Biochemist: This site on a bacterial YdhG-like domain-containing protein mixes aromatic side chains with polar and charged loops. How does a nanobody cover the greasy parts while satisfying the hydrogen-bonding groups around them?

The target is: MKNAPVSTIDQYIRQAPREVQAKLKEMRAIIKSALPPETTEKISYQMPTFFLRGNLVHFAAFKNHIGFYPTPTGVSAFEKELEKYETSKGAIQFPFGKPLPAALIKRIVKYRASENLNKK

The starting nanobody is: QVQLVESGGGLVQAGGSLRLSCAASGSTSNILFMGWYRQAPGKQRDFLAVITFDGSTNYADSVKGRFTISRDNAKNTAYLQMNSLKVEDTAVYYCAARLDMDTDDDYWGQGTQVTVSS

In silico complex, binder last:
Amino acid sequence: MKNAPVSTIDQYIRQAPREVQAKLKEMRAIIKSALPPETTEKISYQMPTFFLRGNLVHFAAFKNHIGFYPTPTGVSAFEKELEKYETSKGAIQFPFGKPLPAALIKRIVKYRASENLNKK
Amino acid sequence: QVQLVESGGGLVQAGGSLRLSCAASGSTSNILFMGWYRQAPGKQRDFLAVITFDGSTNYADSVKGRFTISRDNAKNTAYLQMNSLKVEDTAVYYCAARLDMDTDDDYWGQGTQVTVSS
């Protein structure tokens, strides 16, 4: 990241190292496919963010992984399925060297969407 | 409910250093992200740095290598160490925080002025 500040997910991905852009596009597509059409995209803390009645999930590229931030409940609800990944409170690491677990990501995102939609 | 209070701003000569602090109070147990932004007169608020819950950091290119973000979980405080300050770094510096999934909107401090003289 050596250019002007980004304001869209497209810009974020375009400014990422070339070798990780495809996986970032894949991550964005997986998340988007699990969400209703009224979901919006934005940048928060210089990270791709999806918004549905509140902030839903964030993701970002780091040196060796994509960081995925579905909040603590999005992590704890899937603790068993996440045993093989590096996790912490509210965070999951998806190494660049391995395929993204698309089905698991979709389930986490749908869980988070249900939480936000049931708030009000 | 979270309140953020920045401190450590002031006047400093170019080439100097300042350390900003952002103390969070209230319902602070699950602050997911903390970040620093700045706004110079007549300009948009610019992202500077973020520290995530898992300790990962990211920086704007304009400050990479000069600024360092850190956090002290016991005090619910984020820090911005600013080295090799330039006149262009003159701005109001804002702290921001994101809580867990049950959080409302992002929380912002009132800002602290940093003025770098040549």

Structural biologist: Numbering runs sequentially along each chain, not by an antibody scheme. All structures and effects here come from computation, not experiment. At the start, the binder's F33, F47, V50 and several CDR3 residues gather around target Y45, while CDR2 lies against target F62, Y69 and K89.

Biochemist: What does T to N at position 103, in CDR3, do?

Structural biologist: It is predicted to improve binding. Threonine has no stable partner, whereas asparagine rests against target G54, and binder R98 gains a hydrogen bond to target H58. This becomes the working design.

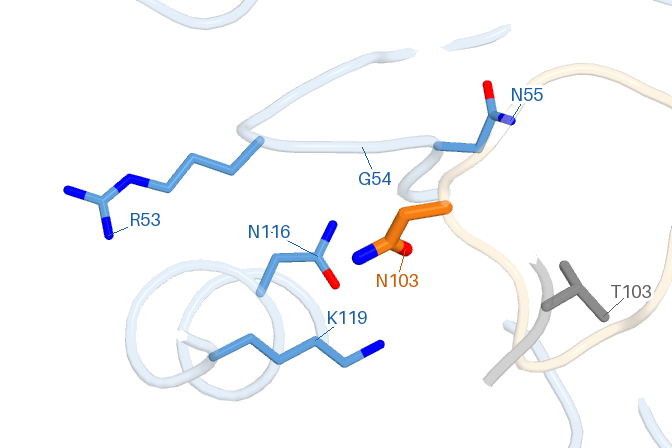
T to N at position 103 near target G54 and N55, with the old binder overlaid on the new pose, the old side chain gray, the new orange and the target's residues blue. Here and below, any dashes link polar atoms that lie close in one sampled model; the text counts only contacts that most of the models share.

Biochemist: And S to R at position 29 with D to S at position 54?

Structural biologist: The pair is predicted to impair binding severely, leaving no reliable pose. Binder S29 only grazes target K89, but D54 in CDR2 touches target A91 and hydrogen-bonds to Q93. Losing that bond, or bringing arginine near lysine, could be responsible.

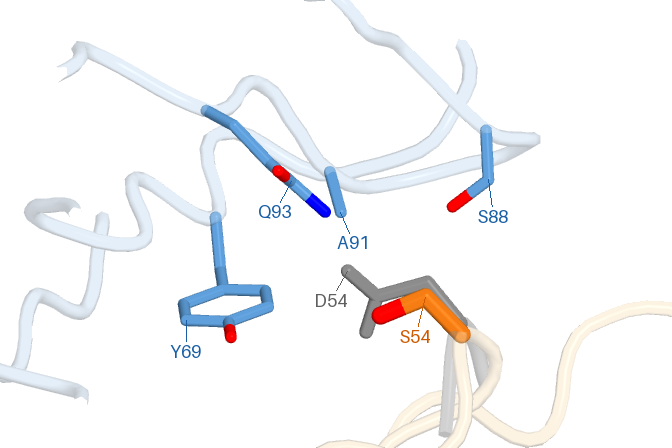
D to S at position 54, with target Y69, A91 and Q93.

Biochemist: What about N to T at position 30 with S to R at position 56?

Structural biologist: Predicted binding is essentially unchanged. Threonine keeps the hydrogen bond to target K89, and arginine lies against target F62 as serine does. The working design stays.

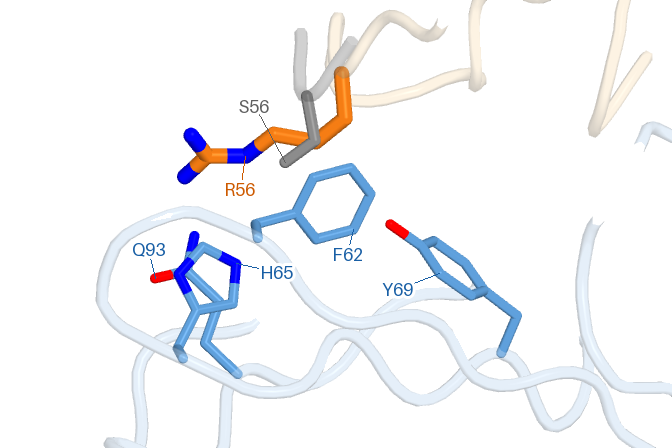
S to R at position 56, with target F62 and H65.

Biochemist: D to W at position 106?

Structural biologist: That is predicted to impair binding greatly. This CDR3 aspartate packs against target Y45 and hydrogen-bonds to it. With tryptophan no dependable complex emerges, perhaps because the indole is too bulky there.

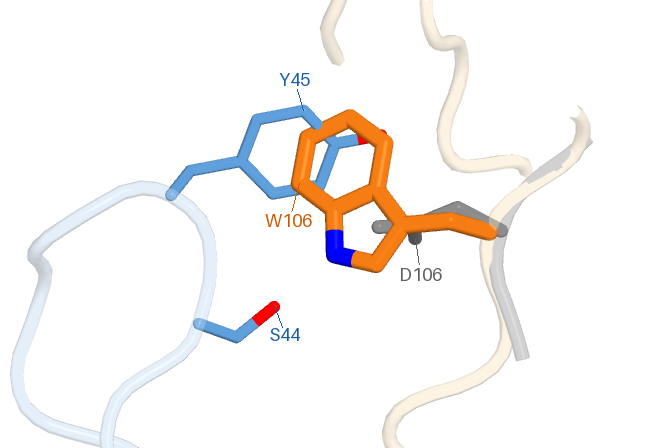
D to W at position 106 beside target S44 and Y45, with the variant overlaid on the earlier pose.

Biochemist: Suppose we combine F to I at position 33, D to L at position 100 and D to I at position 104.

Structural biologist: Together they are predicted to impair binding heavily, and the pose becomes uncertain. Binder F33 in CDR1 spans target Y45, M47, H58 and Y69, which isoleucine probably cannot do. But D100, against target P72, and D104, near target N55, change too, so the cause is unresolved.

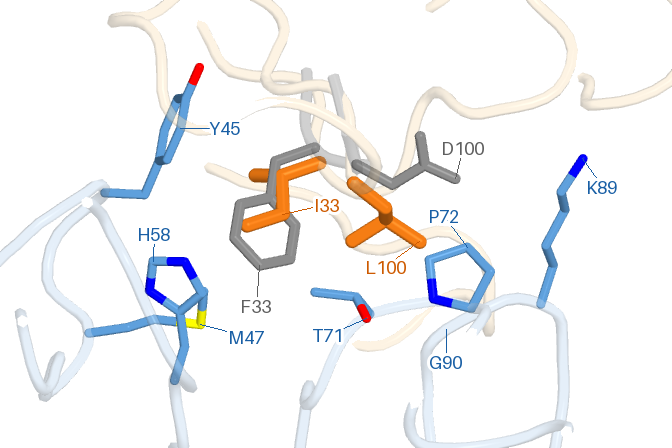
F to I at position 33 and D to L at position 100, with target Y45, M47, H58 and P72.

Biochemist: V to I at position 50 with D to T at position 100?

Structural biologist: Again the variant is predicted to impair binding sharply, with no trustworthy pose. Binder V50 sits against target Y45, where an extra carbon may crowd the ring, although losing the aspartate beside target P72 could equally matter.

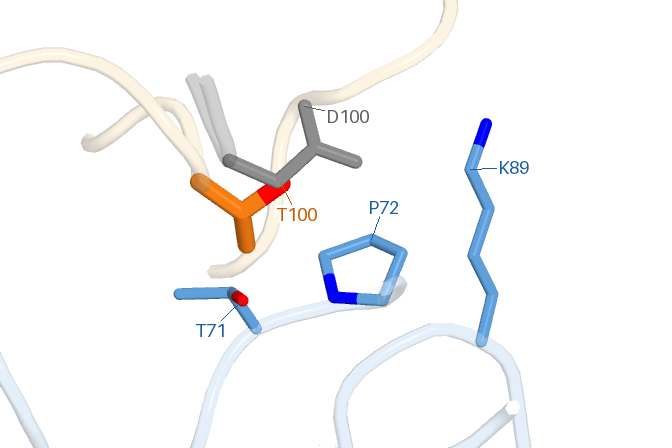
D to T at position 100, with target T71, P72 and K89.

Biochemist: How about F to V at position 33, D to T at position 54 and R to S at position 98?

Structural biologist: These are predicted to impair binding drastically. No convincing pose remains once the binder gives up its broad aromatic contact, the aspartate bonded to target Q93 and the arginine bonded to target S44 and H58.

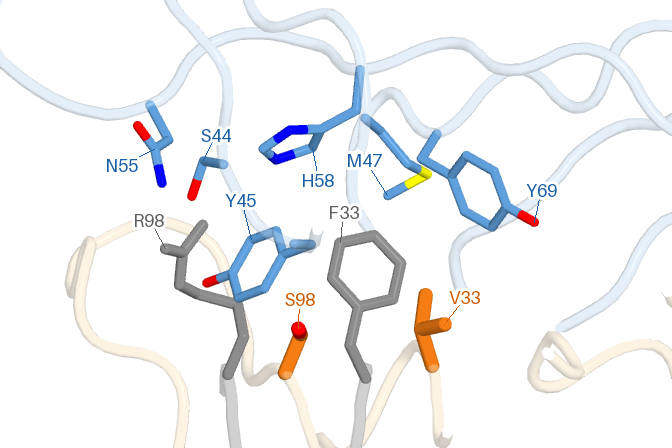
R to S at position 98 and F to V at position 33, with target S44, Y45, H58 and Y69.

Biochemist: S to N at position 56, alone?

Structural biologist: This one is predicted to improve binding, and it is carried forward. Asparagine keeps the contact with target F62 and adds a hydrogen bond to H65. Its amide seems to reach a partner that neither serine nor arginine engages.

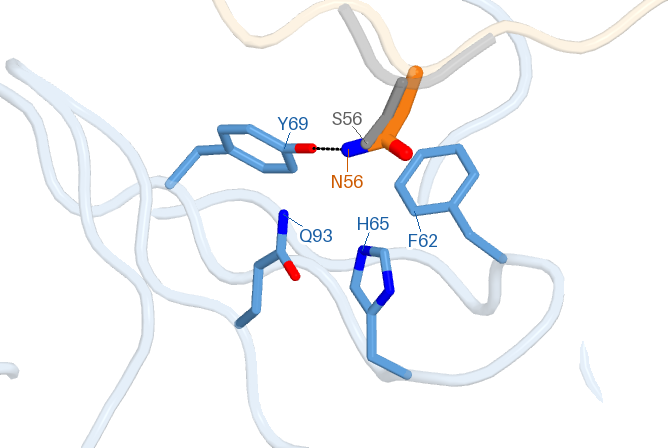
S to N at position 56, with target F62 and H65.

Biochemist: R to A at position 98 with N to G at position 103?

Structural biologist: The combination is predicted to impair binding. Alanine retains the packing and backbone bond with target Y45 but cannot hydrogen-bond to S44. Glycine loses the backbone bond that binder N103 now makes to target N55. Either loss may count.

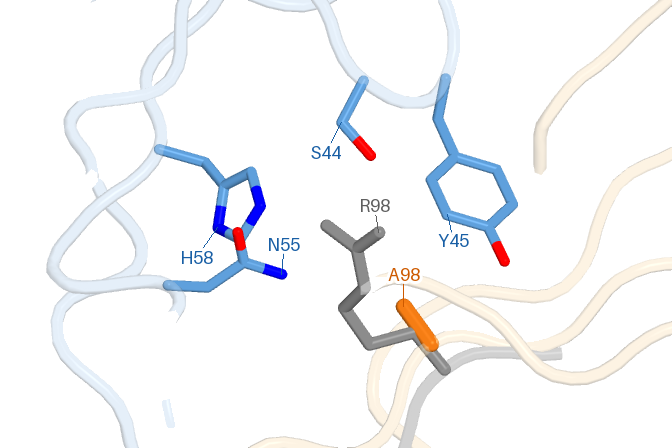
R to A at position 98, with target S44, Y45 and H58.

Biochemist: F to Y at position 53?

Structural biologist: It is predicted to leave binding about the same. Tyrosine leans on target K89 more than phenylalanine does, but its hydroxyl finds no hydrogen bond. Phenylalanine stays.

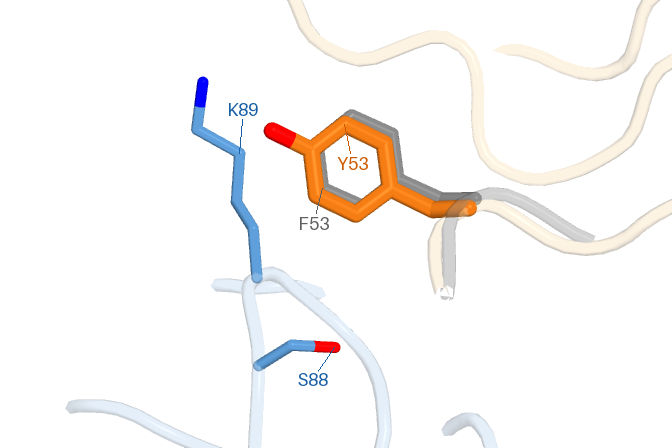
F to Y at position 53, with target S88 and K89.

Biochemist: L to Q at position 32 with M to Q at position 101?

Structural biologist: The pair is predicted to improve binding and joins the working design. Binder Q32 packs against target Y69 as leucine does, and also hydrogen-bonds to the target's G90 backbone. That is a plausible gain, since neither residue at binder position 101 holds a steady contact here, but the substitutions are not separated.

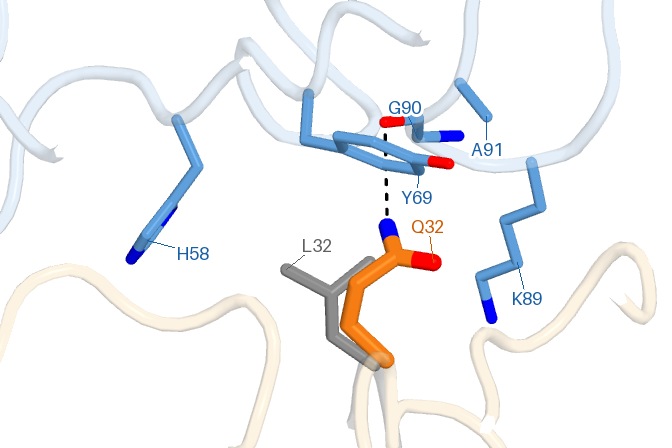
L to Q at position 32, with target Y69 and G90.

Biochemist: Take N to A at position 30, M to V at position 34 and F to Q at position 53.

Structural biologist: This trio is predicted to improve binding, so all three are kept. Binder positions 30 and 34 hardly reach the target before or after. Q53 trades packing on target K89 for a hydrogen bond to the G90 backbone, suggesting that this loop welcomes polar partners. Binder T52 and D54 also gain bonds to target Y69.

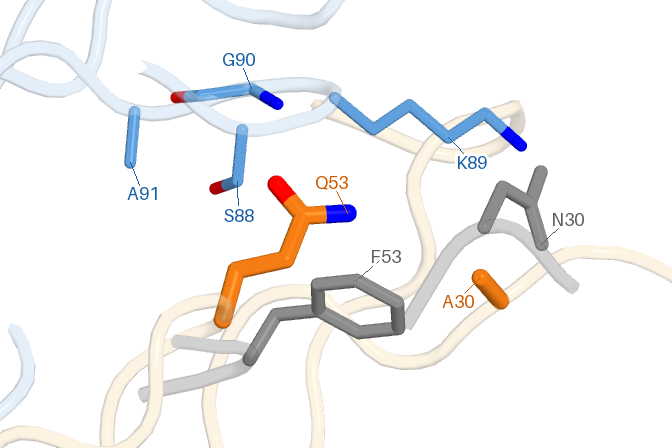
F to Q at position 53 and N to A at position 30, with target K89 and G90.

Biochemist: G to A at position 35 with Q to R at position 53?

Structural biologist: The variant is predicted to improve binding and becomes the working design. Alanine's methyl meets target Y45, which glycine only brushes. Arginine lies along target K89 and bonds to its backbone in place of G90's, despite the like charges. Either substitution may supply the benefit.

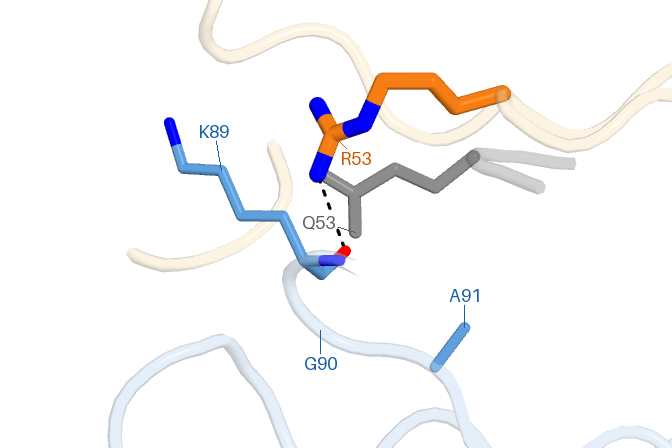
Q to R at position 53, with target K89 and G90.

Biochemist: A to V at position 35 with Q to W at position 101?

Structural biologist: That is predicted to impair binding greatly. In the working design, binder Q101 now hydrogen-bonds to target T71 and T73, whereas tryptophan only packs against P72 and K89. Valine still touches target Y45, but binder V50 no longer does, which suggests crowding.

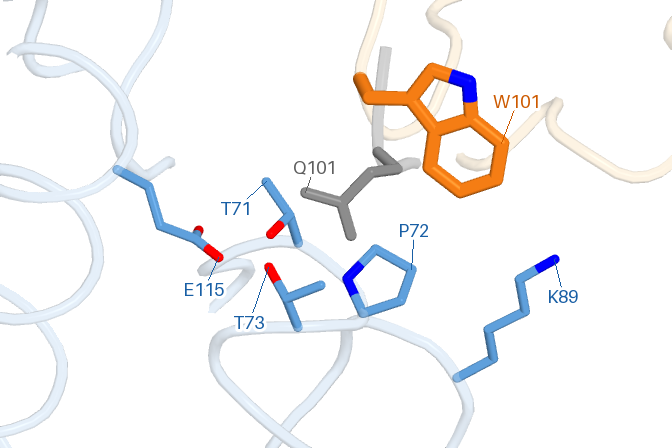
Q to W at position 101, with target T71, P72, T73 and K89.

Biochemist: D to Q at position 104 with D to S at position 106?

Structural biologist: These are predicted to impair binding. Glutamine exchanges a hydrogen bond to the target's N55 backbone for packing on F51, while serine preserves both interactions with target Y45. Removing two negative charges near target K42 may also hurt.

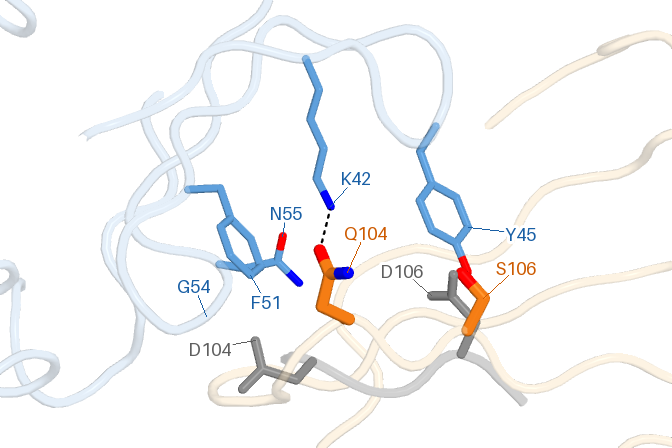
D to Q at position 104 and D to S at position 106, with target K42, Y45, F51 and N55.

Biochemist: A to L at position 96 with A to E at position 97?

Structural biologist: The pair is predicted to impair binding severely. Both CDR3 positions keep their contacts with target Y45, but the pose shifts, and binder Q32 loses target Y69 and K89. The larger side chains probably cannot fit the original arrangement.

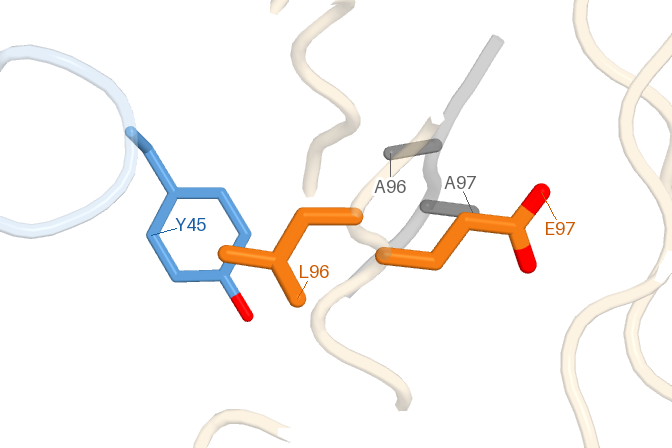
A to L at position 96 and A to E at position 97, with target Y45.

Biochemist: D to S at position 54, by itself?

Structural biologist: Alone, it is predicted to impair binding. The aspartate now only skims target Y69, S88, A91 and Q93, so direct contacts explain little. With serine, binder N56 and N58 lose their bonds to target H65 and A61, hinting that aspartate helps position CDR2.

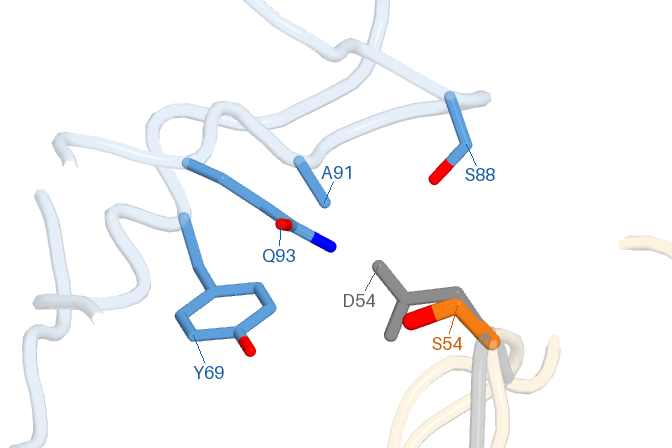
D to S at position 54, with target Y69, S88, A91 and Q93.

Biochemist: Q to L at position 101 with N to I at position 103?

Structural biologist: Together they are predicted to impair binding. Neither hydrophobic side chain finds a lasting contact, and the bonds to target T71, T73 and N55 disappear. This polar edge seems to offer them no pocket.

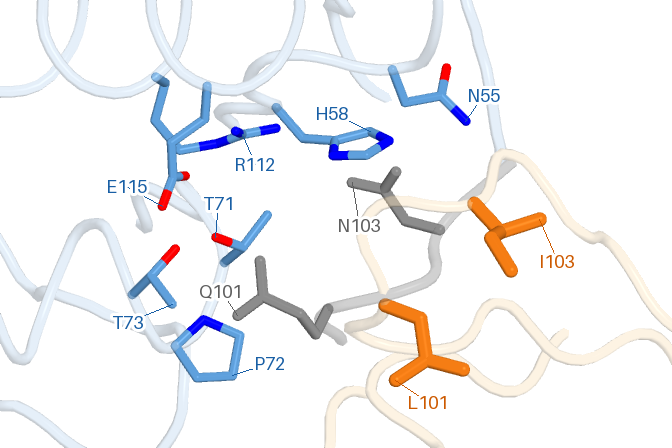
Q to L at position 101 and N to I at position 103, with target N55, T71 and T73.

Biochemist: A to Q at position 35?

Structural biologist: It is predicted to impair binding strongly. Glutamine gains a hydrogen bond to the target's Y45 backbone, but binder F33, V50 and T52 lose contacts with target H58, Y45 and Y69, respectively. As with valine, the space appears too tight.

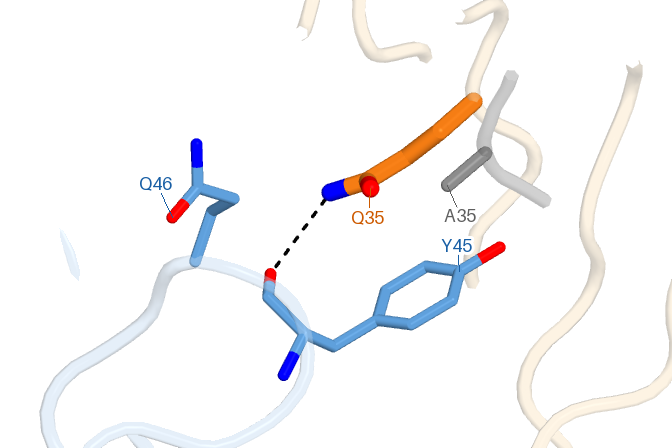
A to Q at position 35, with target Y45 and Q46.

Biochemist: Which design comes out best overall?

Structural biologist: The working design carrying A30, Q32, V34, A35, R53, N56, Q101 and N103. It is predicted to bind far better than the start, with a confidently modelled interface.

Its sequence is: QVQLVESGGGLVQAGGSLRLSCAASGSTSAIQFVAWYRQAPGKQRDFLAVITRDGNTNYADSVKGRFTISRDNAKNTAYLQMNSLKVEDTAVYYCAARLDQDNDDDYWGQGTQVTVSS

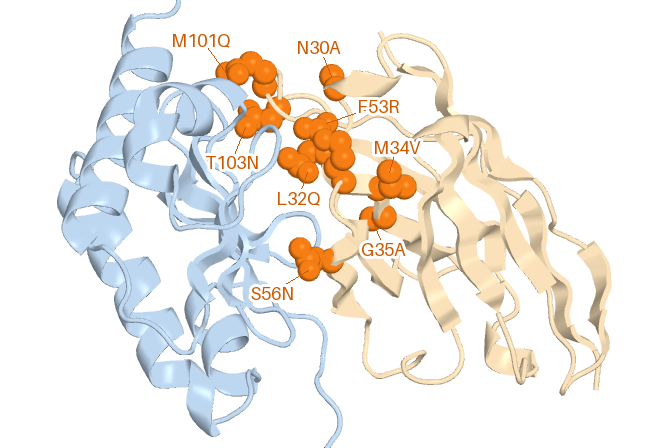
The final complex, with the target pale blue, the binder pale orange and side chains that differ from the start as orange spheres.

Biochemist: So what does this target want from a binder?

Structural biologist: The predictions favor a snug enclosure for target Y45: aromatic F33 and F47, small A35, V50 and A96, and hydrogen bonds from R98, D106 and the A97 backbone. Around it they favor polar binder side chains: Q32 and R53 for the target's K89 backbone, N56 for target H65, Q101 for target T71 and T73, and N103 and D104 beside target N55. They also favor keeping binder D54, and D100, which forms a salt bridge with target K89.

Several of these preferences rest on combined substitutions and are less certain. The things to avoid appear to be extra bulk around target Y45, hydrophobic replacements along the polar rim, and any new hydrogen bond that costs the surrounding packing.